# Substitutions in a minibinder against a DUF1330 domain-containing protein

Target, a DUF1330 domain-containing protein from unclassified Alphaproteobacteria: MKRYTTAALAALAGAAIGGLTVQAIHAQAKPPVAYHIAEIDVANEDVFSKQWVPKADETVIASGGVYLVRSTNIERIEGAAPKRLLITKWDNIDKLTAWRVSEAYLKTLPLLDKAAKSVRSYAVEGVN

Starting minibinder, 64 residues: QFLKVLYEMRGEFSLRFVRDQLEFYLRRYAKANGLPNEEAAIEALPADDQARARGLVAYVEEDS

Predicted complex (target, then binder):
């Protein structure tokens, strides 16, 4: 029995349309942030610091990344710690990946290869 | 484009670096396309990129 079709349907339709619109907007909420982490054992500090870092930094900035960590001052708590840690933050994994496979970044990597004894790097999404 | 640039620049890297960049790209391509492994990724690549990937595999597999 639905006798209040004008008022009740309008209220239900308004709430349902409003609710659906709001839920549709929230369903397109931002993906979580992403982090690129590089553990680097540097053999040639001059090539690393004077040649690679400035060029790599330009690619990070141009692609919308932000450095959170660039340090050799690492306090070991448990297990092995890296000798140098670089962390960049990205709006999402897609932006991180686009930067990481970019021509601009790849063109910097011969300098890193020359400067580094070893590199371990990976990407991970944050909780947010 | 990643494979084109990596292939053209391969002589500027150590073999280890070329291998690491190639394997990263192929793993990402496989994951993005629901493929089981890197060999399947190579087979699914467009013709030009497939040729580059196979050339890079041969390049890094020359005897150590």
């Amino acid at each position: 029995m639905k006798r209040y079709t004008t008022a009740a349907l309008a209220a239900l339709a308004g709430a349902a349309i409003g609710g659906l619109t709001v839920q549709a907007i929230h369903a397109q909420a931002k993906p979580p942030v992403a982090y690129h982490i590089a553990e680097i054992d540097v053999a040639n500090e001059d090539v690393f610091s004077k040649q690679w870092v400035p060029k790599a930094d330009e690619t990070v900035i141009a692609s919308g990344g932000v450095y959170l960590v660039r340090s050799t001052n690492i306090e070991r708590i448990e297990g092995a710690a890296p000798k140098r840690l670089l962390i960049t933050k990205w709006d999402n994994i897609d932006k991180l990946t686009a930067w990481r496979v970019s021509e601009a970044y790849l063109k910097t990597l011969p300098l890193l290869d020359k400067a580094a004894k070893s590199v371990r790097s990976y990407a991970v999404e944050g909780v947010n | 484009q990643f494979l084109k640039v990596l292939y053209e620049m391969r002589g500027e890297f150590s073999l280890r670096f070329v291998r690491d960049q190639l394997e990263f790209y192929l793993r990402r391509y496989a994951k993005a396309n629901g493929l089981p492994n890197e060999e399947a990724a190579i087979e699914a690549l467009p013709a030009d990129d497939q040729a580059r990937a196979r050339g890079l595999v041969a390049y890094v597999e020359e005897d150590s």

The site was a mostly helical stretch of the target. Val101, Leu106, Leu109 and Pro110 formed a hydrophobic patch, accompanied by the charged Arg100, Glu103, Lys107 and Asp113. The binder met it with its first two helices and the loop between them. All structures and binding outcomes here were predicted by computer, and none was measured.

## Glutamine 21 to alanine

Gln21, in the binder's second helix, hydrogen-bonded to target Arg100 and lay against Leu109. The alanine variant showed far poorer predicted binding than the start. Ala21 made no stable contact, the binder shifted, and its Ser14 lost its hydrogen bonds to target Asp113. New hydrophobic contacts elsewhere apparently could not replace these polar anchors.

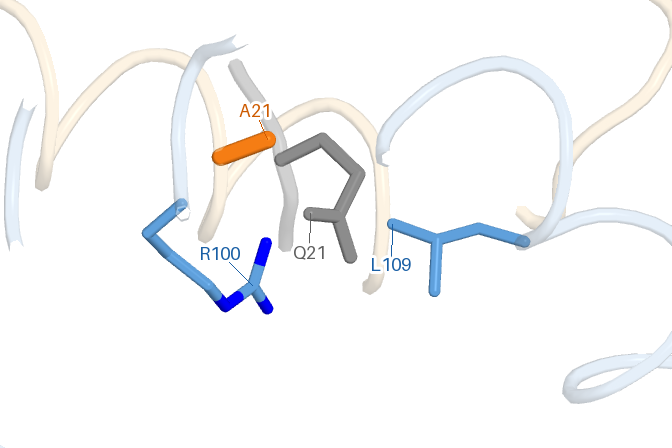
Glutamine 21 to alanine, with the old side chain in gray, the new one in orange, and target Arg100 and Leu109 in blue. Dashes in these pictures mark polar contacts in a single prediction; the text goes by what most predictions agree on, which may be fewer bonds.

## Glutamine 21 to tyrosine

The same glutamine, between target Arg100 and Leu109, became tyrosine. So changed, the binder was predicted to bind far less readily than the start. Tyr21 still hydrogen-bonded to Arg100 and also reached Leu106, but binder Glu12 left target Pro110 and Ser14 again lost its bonds to Asp113. Both substitutions suggested that glutamine had the size and polarity to keep the loop seated.

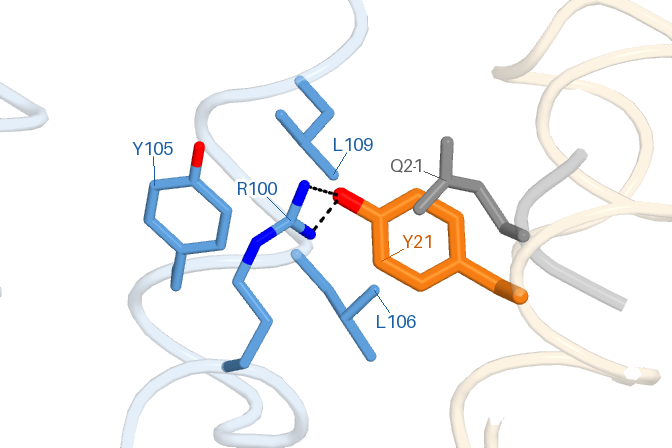
Glutamine 21 to tyrosine, with target Arg100, Tyr105, Leu106 and Leu109.

## Glutamine 1 to glycine

The binder's N-terminal Gln1 only grazed target Glu103. Introducing glycine gave tighter modelled binding than the start. The backbone of Gly1 hydrogen-bonded to Glu103, probably because a residue without a side chain could approach the carboxylate more closely. This candidate became the best design so far.

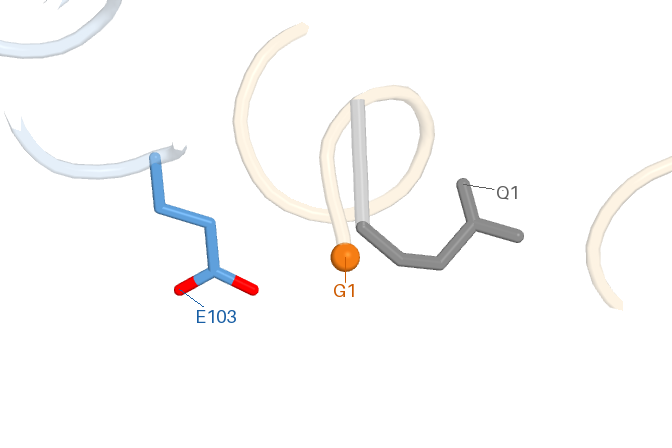
Glutamine 1 to glycine, with target Glu103.

## Phenylalanine 17 to threonine

Phe17, in the binder's second helix, rested against target Leu109, Leu112 and Asp113. Threonine here made a better predicted binder than the glycine candidate. Thr17 kept the Leu109 contact and hydrogen-bonded to Asp113, while a shift brought binder Phe13 and Gln21 onto target Leu106. A small hydroxyl-bearing side chain likely suited the aspartate better than an aromatic ring. Thr17 was carried forward with Gly1.

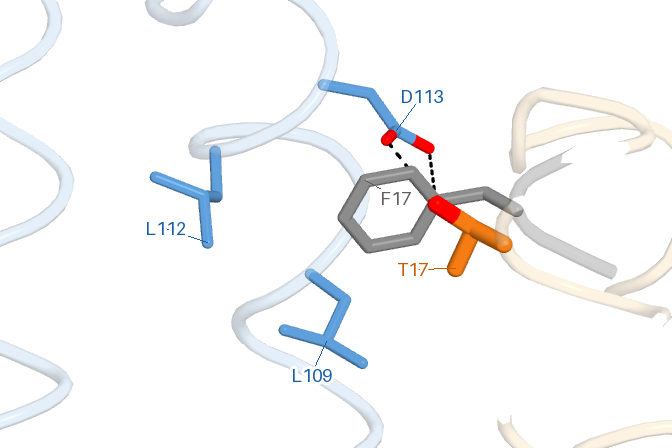
Phenylalanine 17 to threonine, with target Leu109, Leu112 and Asp113.

## Methionine 9 to histidine

Met9, in the binder's first helix, leaned on target Lys107. With histidine, the binder ended up worse in the prediction than the best design so far. His9 held no lasting contact, and binder Arg28 lost a salt bridge it had by then formed with target Asp94. The ring may have fitted alongside lysine less well than flexible methionine.

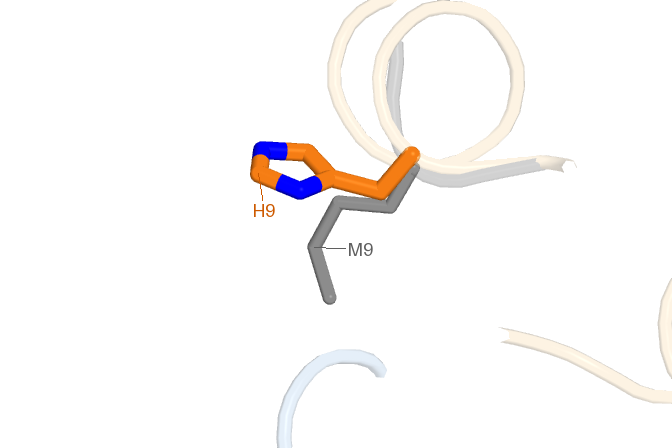
Methionine 9 to histidine, with the old binder overlaid on the new pose and no target residue near enough to draw.

## Phenylalanine 2 to tyrosine

Binder Phe2, in the first helix, covered target Val101 and Leu106. The tyrosine variant showed essentially unchanged predicted binding and was not kept. Tyr2 retained those contacts and added Ser102, suggesting that the ring mattered more than the hydroxyl.

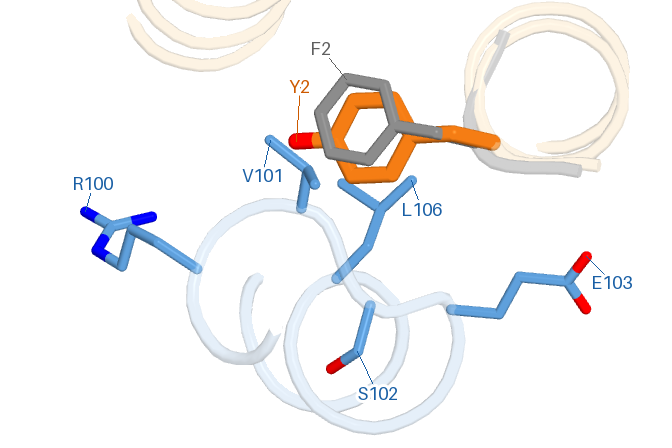
Phenylalanine 2 to tyrosine, with target Arg100, Val101, Ser102, Glu103 and Leu106.

## Phenylalanine 24 to asparagine

Phe24, in the binder's second helix, lay across target Arg100 and Val101. Given asparagine, the binder was expected to bind less readily than the best design so far. Asn24 hydrogen-bonded to Arg100, but binder Gln21 no longer did, and binder Tyr25 left Val101. Binder Arg28 also lost target Asp94 and approached the like-charged Arg100. A neutral hydrogen bond probably could not repay these losses.

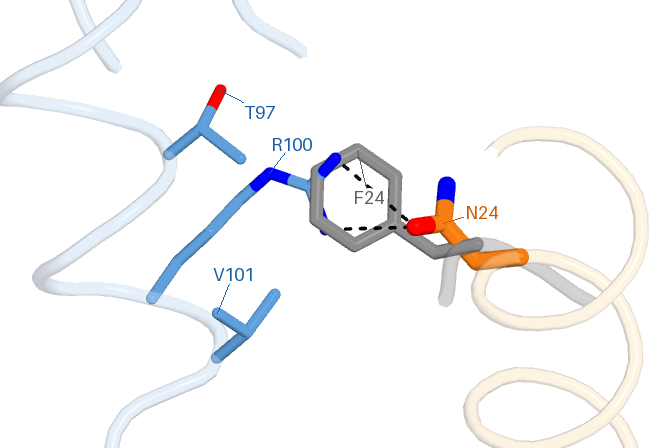
Phenylalanine 24 to asparagine, with target Thr97, Arg100 and Val101.

## Glutamate 12 to tryptophan

Glu12, at the end of the binder's first helix, touched target Pro110. Introducing tryptophan left computed binding steady, and glutamate stayed. Trp12 touched the same proline, while binder Arg28 lost its salt bridge. The larger ring apparently found little more to cover.

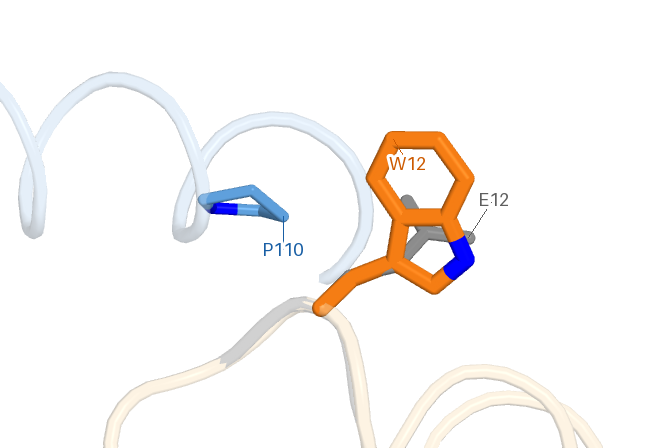
Glutamate 12 to tryptophan beside target Pro110, with the old binder overlaid on the new pose.

## Methionine 9 to aspartate

Binder Met9, against target Lys107, next became aspartate. The predicted result: no real change in binding, so methionine remained. Like histidine, Asp9 made no stable contact. Longer-range attraction to the lysine might have offset that loss, although the contacts did not establish this.

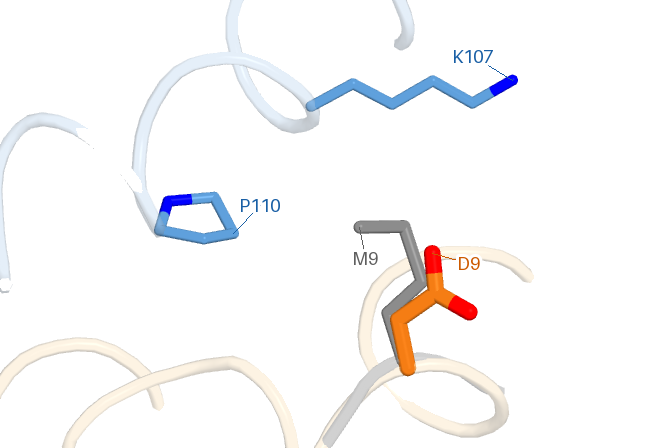
Methionine 9 to aspartate, with target Lys107 and Pro110.

## Threonine 17 to histidine

Binder Thr17 touched target Leu109 and hydrogen-bonded to Asp113. With histidine, predicted binding ended up far worse than for the best design so far. His17 kept both partners, but binder Ser14 lost its side-chain bond to Asp113, and binder Gln21 left Leu106. As with phenylalanine, a ring here probably prevented close seating.

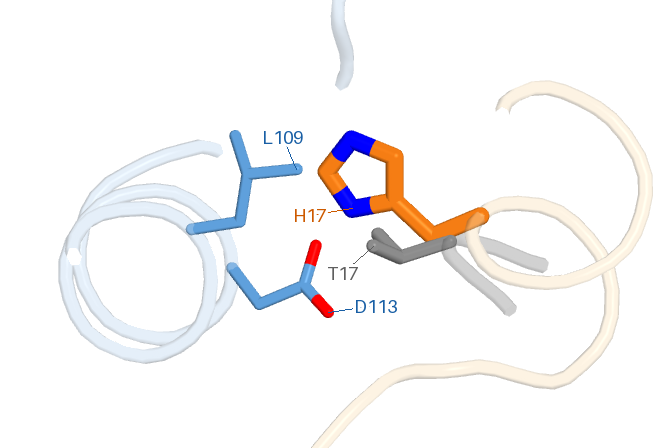
Threonine 17 to histidine, with target Leu109 and Asp113.

## Valine 5 to methionine

Val5, in the binder's first helix, sat among target Glu103, Leu106 and Lys107. The methionine variant showed about the same modelled binding and was set aside. Met5 met the same residues, though binder Gln21 lost Leu106. There seemed to be room for extra length but no reward for it.

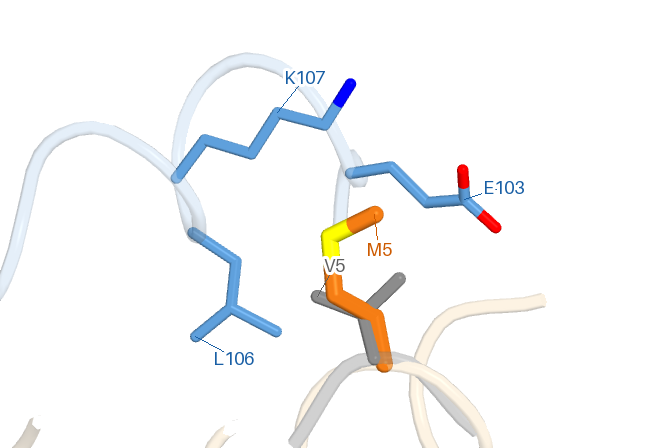
Valine 5 to methionine, with target Glu103, Leu106 and Lys107.

## Glutamate 12 to leucine

Leucine replaced binder Glu12 beside target Pro110. The binder was predicted to bind much as before, so the substitution was dropped. Leu12 also touched Pro110, suggesting that this contact depended little on charge or size.

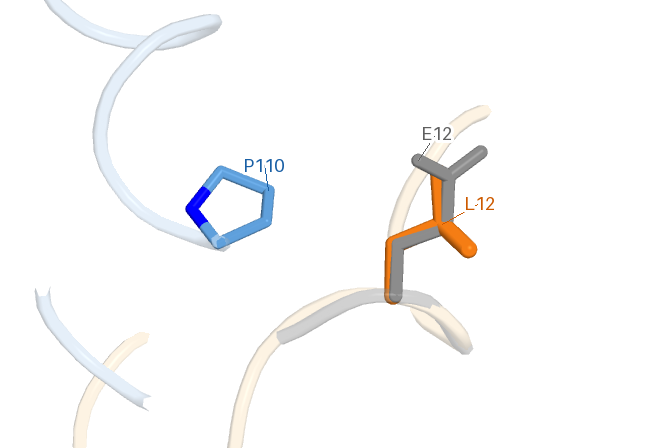
Glutamate 12 to leucine, with target Pro110.

## Phenylalanine 24 to aspartate

Binder Phe24 covered target Arg100 and Val101. Introducing aspartate held predicted binding level with the best design so far, which was retained. Binder Gln21, Tyr25 and Arg28 lost the same contacts as with asparagine, but Asp24 formed a salt bridge with Arg100. The charge probably compensated where the neutral amide could not.

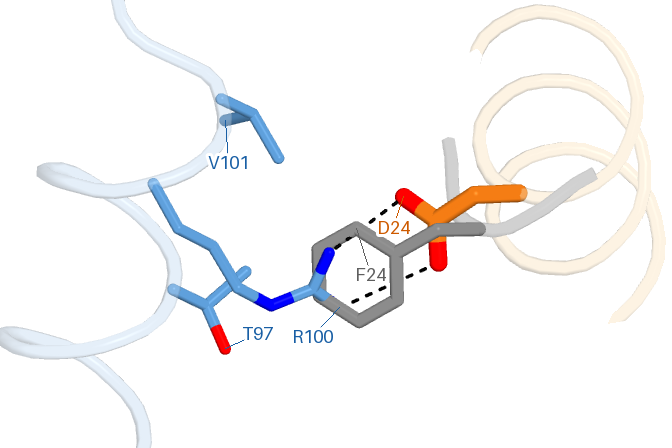
Phenylalanine 24 to aspartate, with target Thr97, Arg100 and Val101.

## Phenylalanine 24 to glutamate

The same ring over target Arg100 and Val101 became glutamate. The computed outcome: no appreciable change, and phenylalanine stayed. Glu24 touched both residues and formed a salt bridge with Arg100. That gain was perhaps cancelled as binder Gln21 lost its bond to Arg100 and binder Arg28 its bridge to Asp94.

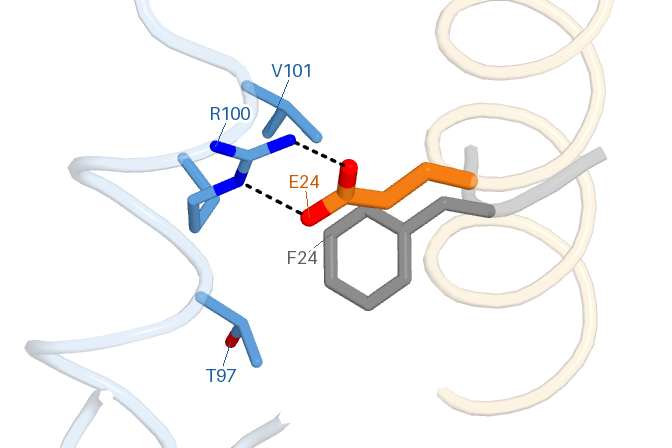
Phenylalanine 24 to glutamate, with target Thr97, Arg100 and Val101.

## Serine 14 to glutamine

Ser14, in the binder's loop, hydrogen-bonded to target Asp113 through its backbone and side chain. With glutamine, the binder ended up binding about as well in the prediction, and serine was retained. Gln14 kept the backbone bond while its side chain reached the backbone of Asp113, apparently an even trade. Binder Arg28 again lost its salt bridge.

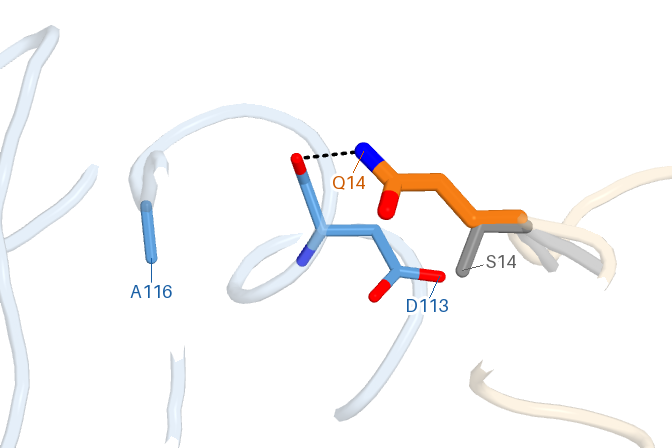
Serine 14 to glutamine, with target Asp113 and Ala116.

## Glycine 1 to tyrosine

Binder Gly1 hydrogen-bonded to target Glu103 through its backbone. Carrying tyrosine instead, the binder was predicted to bind far less readily than the best design so far. Tyr1 merely brushed Glu103, the bond was gone, and binder Gln21 left target Leu106. As with glutamine, bulk likely kept the terminus from the carboxylate.

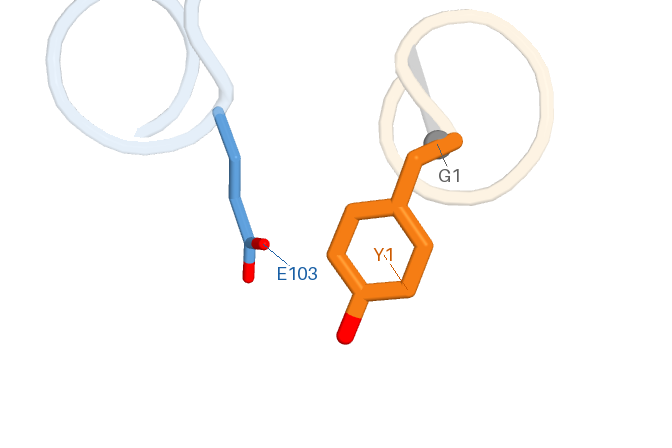
Glycine 1 to tyrosine beside target Glu103, with the old binder overlaid on the new pose.

## Arginine 28 to alanine

Arg28, in the binder's second helix, formed a salt bridge with target Asp94 and both touched and hydrogen-bonded to Thr97. Introducing alanine gave tighter predicted binding, making this the best design so far. Ala28 scarcely reached Thr97, so the contacts did not explain the gain. Removing a positive charge near target Arg100 may have helped.

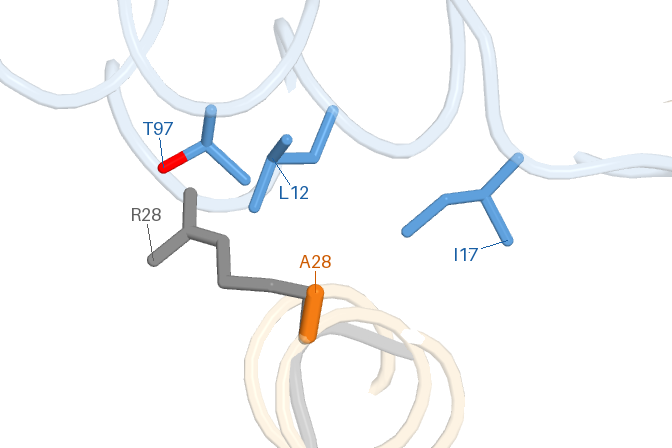
Arginine 28 to alanine near target Leu12, Ile17 and Thr97, with the old binder overlaid on the new pose.

## Phenylalanine 13 to asparagine

Phe13, in the binder's loop, nestled against target Leu106, Leu109 and Pro110. Asparagine made a worse predicted binder than the Ala28 candidate. Asn13 hydrogen-bonded to Asp113 and the Leu109 backbone but lost Leu106, which binder Met9 now touched. The polar bonds probably could not replace a ring on the hydrophobic patch.

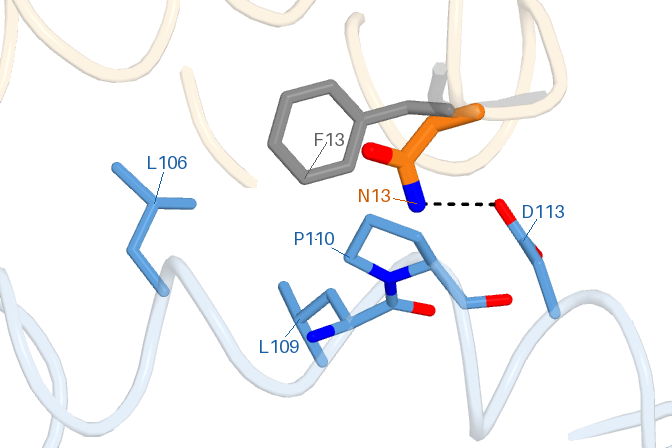
Phenylalanine 13 to asparagine, with target Leu106, Leu109, Pro110 and Asp113.

## The final design and what the target favored

The best design overall combined glutamine 1 to glycine, phenylalanine 17 to threonine and arginine 28 to alanine. It was predicted to bind far better than the start, with a confidently modelled interface.

Final sequence: GFLKVLYEMRGEFSLRTVRDQLEFYLRAYAKANGLPNEEAAIEALPADDQARARGLVAYVEEDS

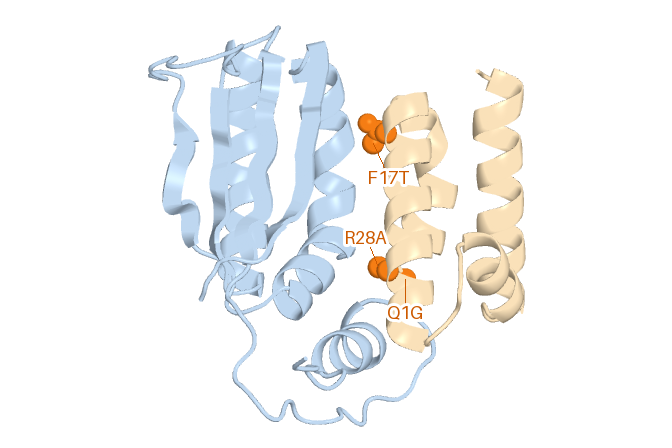
The final complex, with the target in pale blue, the binder in pale orange and the side chains that differ from the start as orange spheres.

The predictions favored a hydrophobic centre held by closely fitting polar anchors. Binder Phe2, Val5, Leu6, Phe13, Phe24 and Tyr25 covered the target patch from Val101 to Pro110, although Leu6 and Tyr25 were never varied. The preferred anchors were glycine at position 1 for target Glu103, a small hydrogen-bonding threonine at 17 alongside Ser14 for target Asp113, and glutamine at 21 for target Arg100. Alanine was favored over arginine at 28.

Binder position 24 accepted phenylalanine or an acid paired with target Arg100. Tyrosine at 2, methionine at 5, aspartate at 9, leucine or tryptophan at 12 and glutamine at 14 were each tolerated without gain. The predictions argued against bulk at 1 or 17, alanine or tyrosine at 21, histidine at 9, and asparagine at 13 or 24, even where the new side chain added contacts of its own.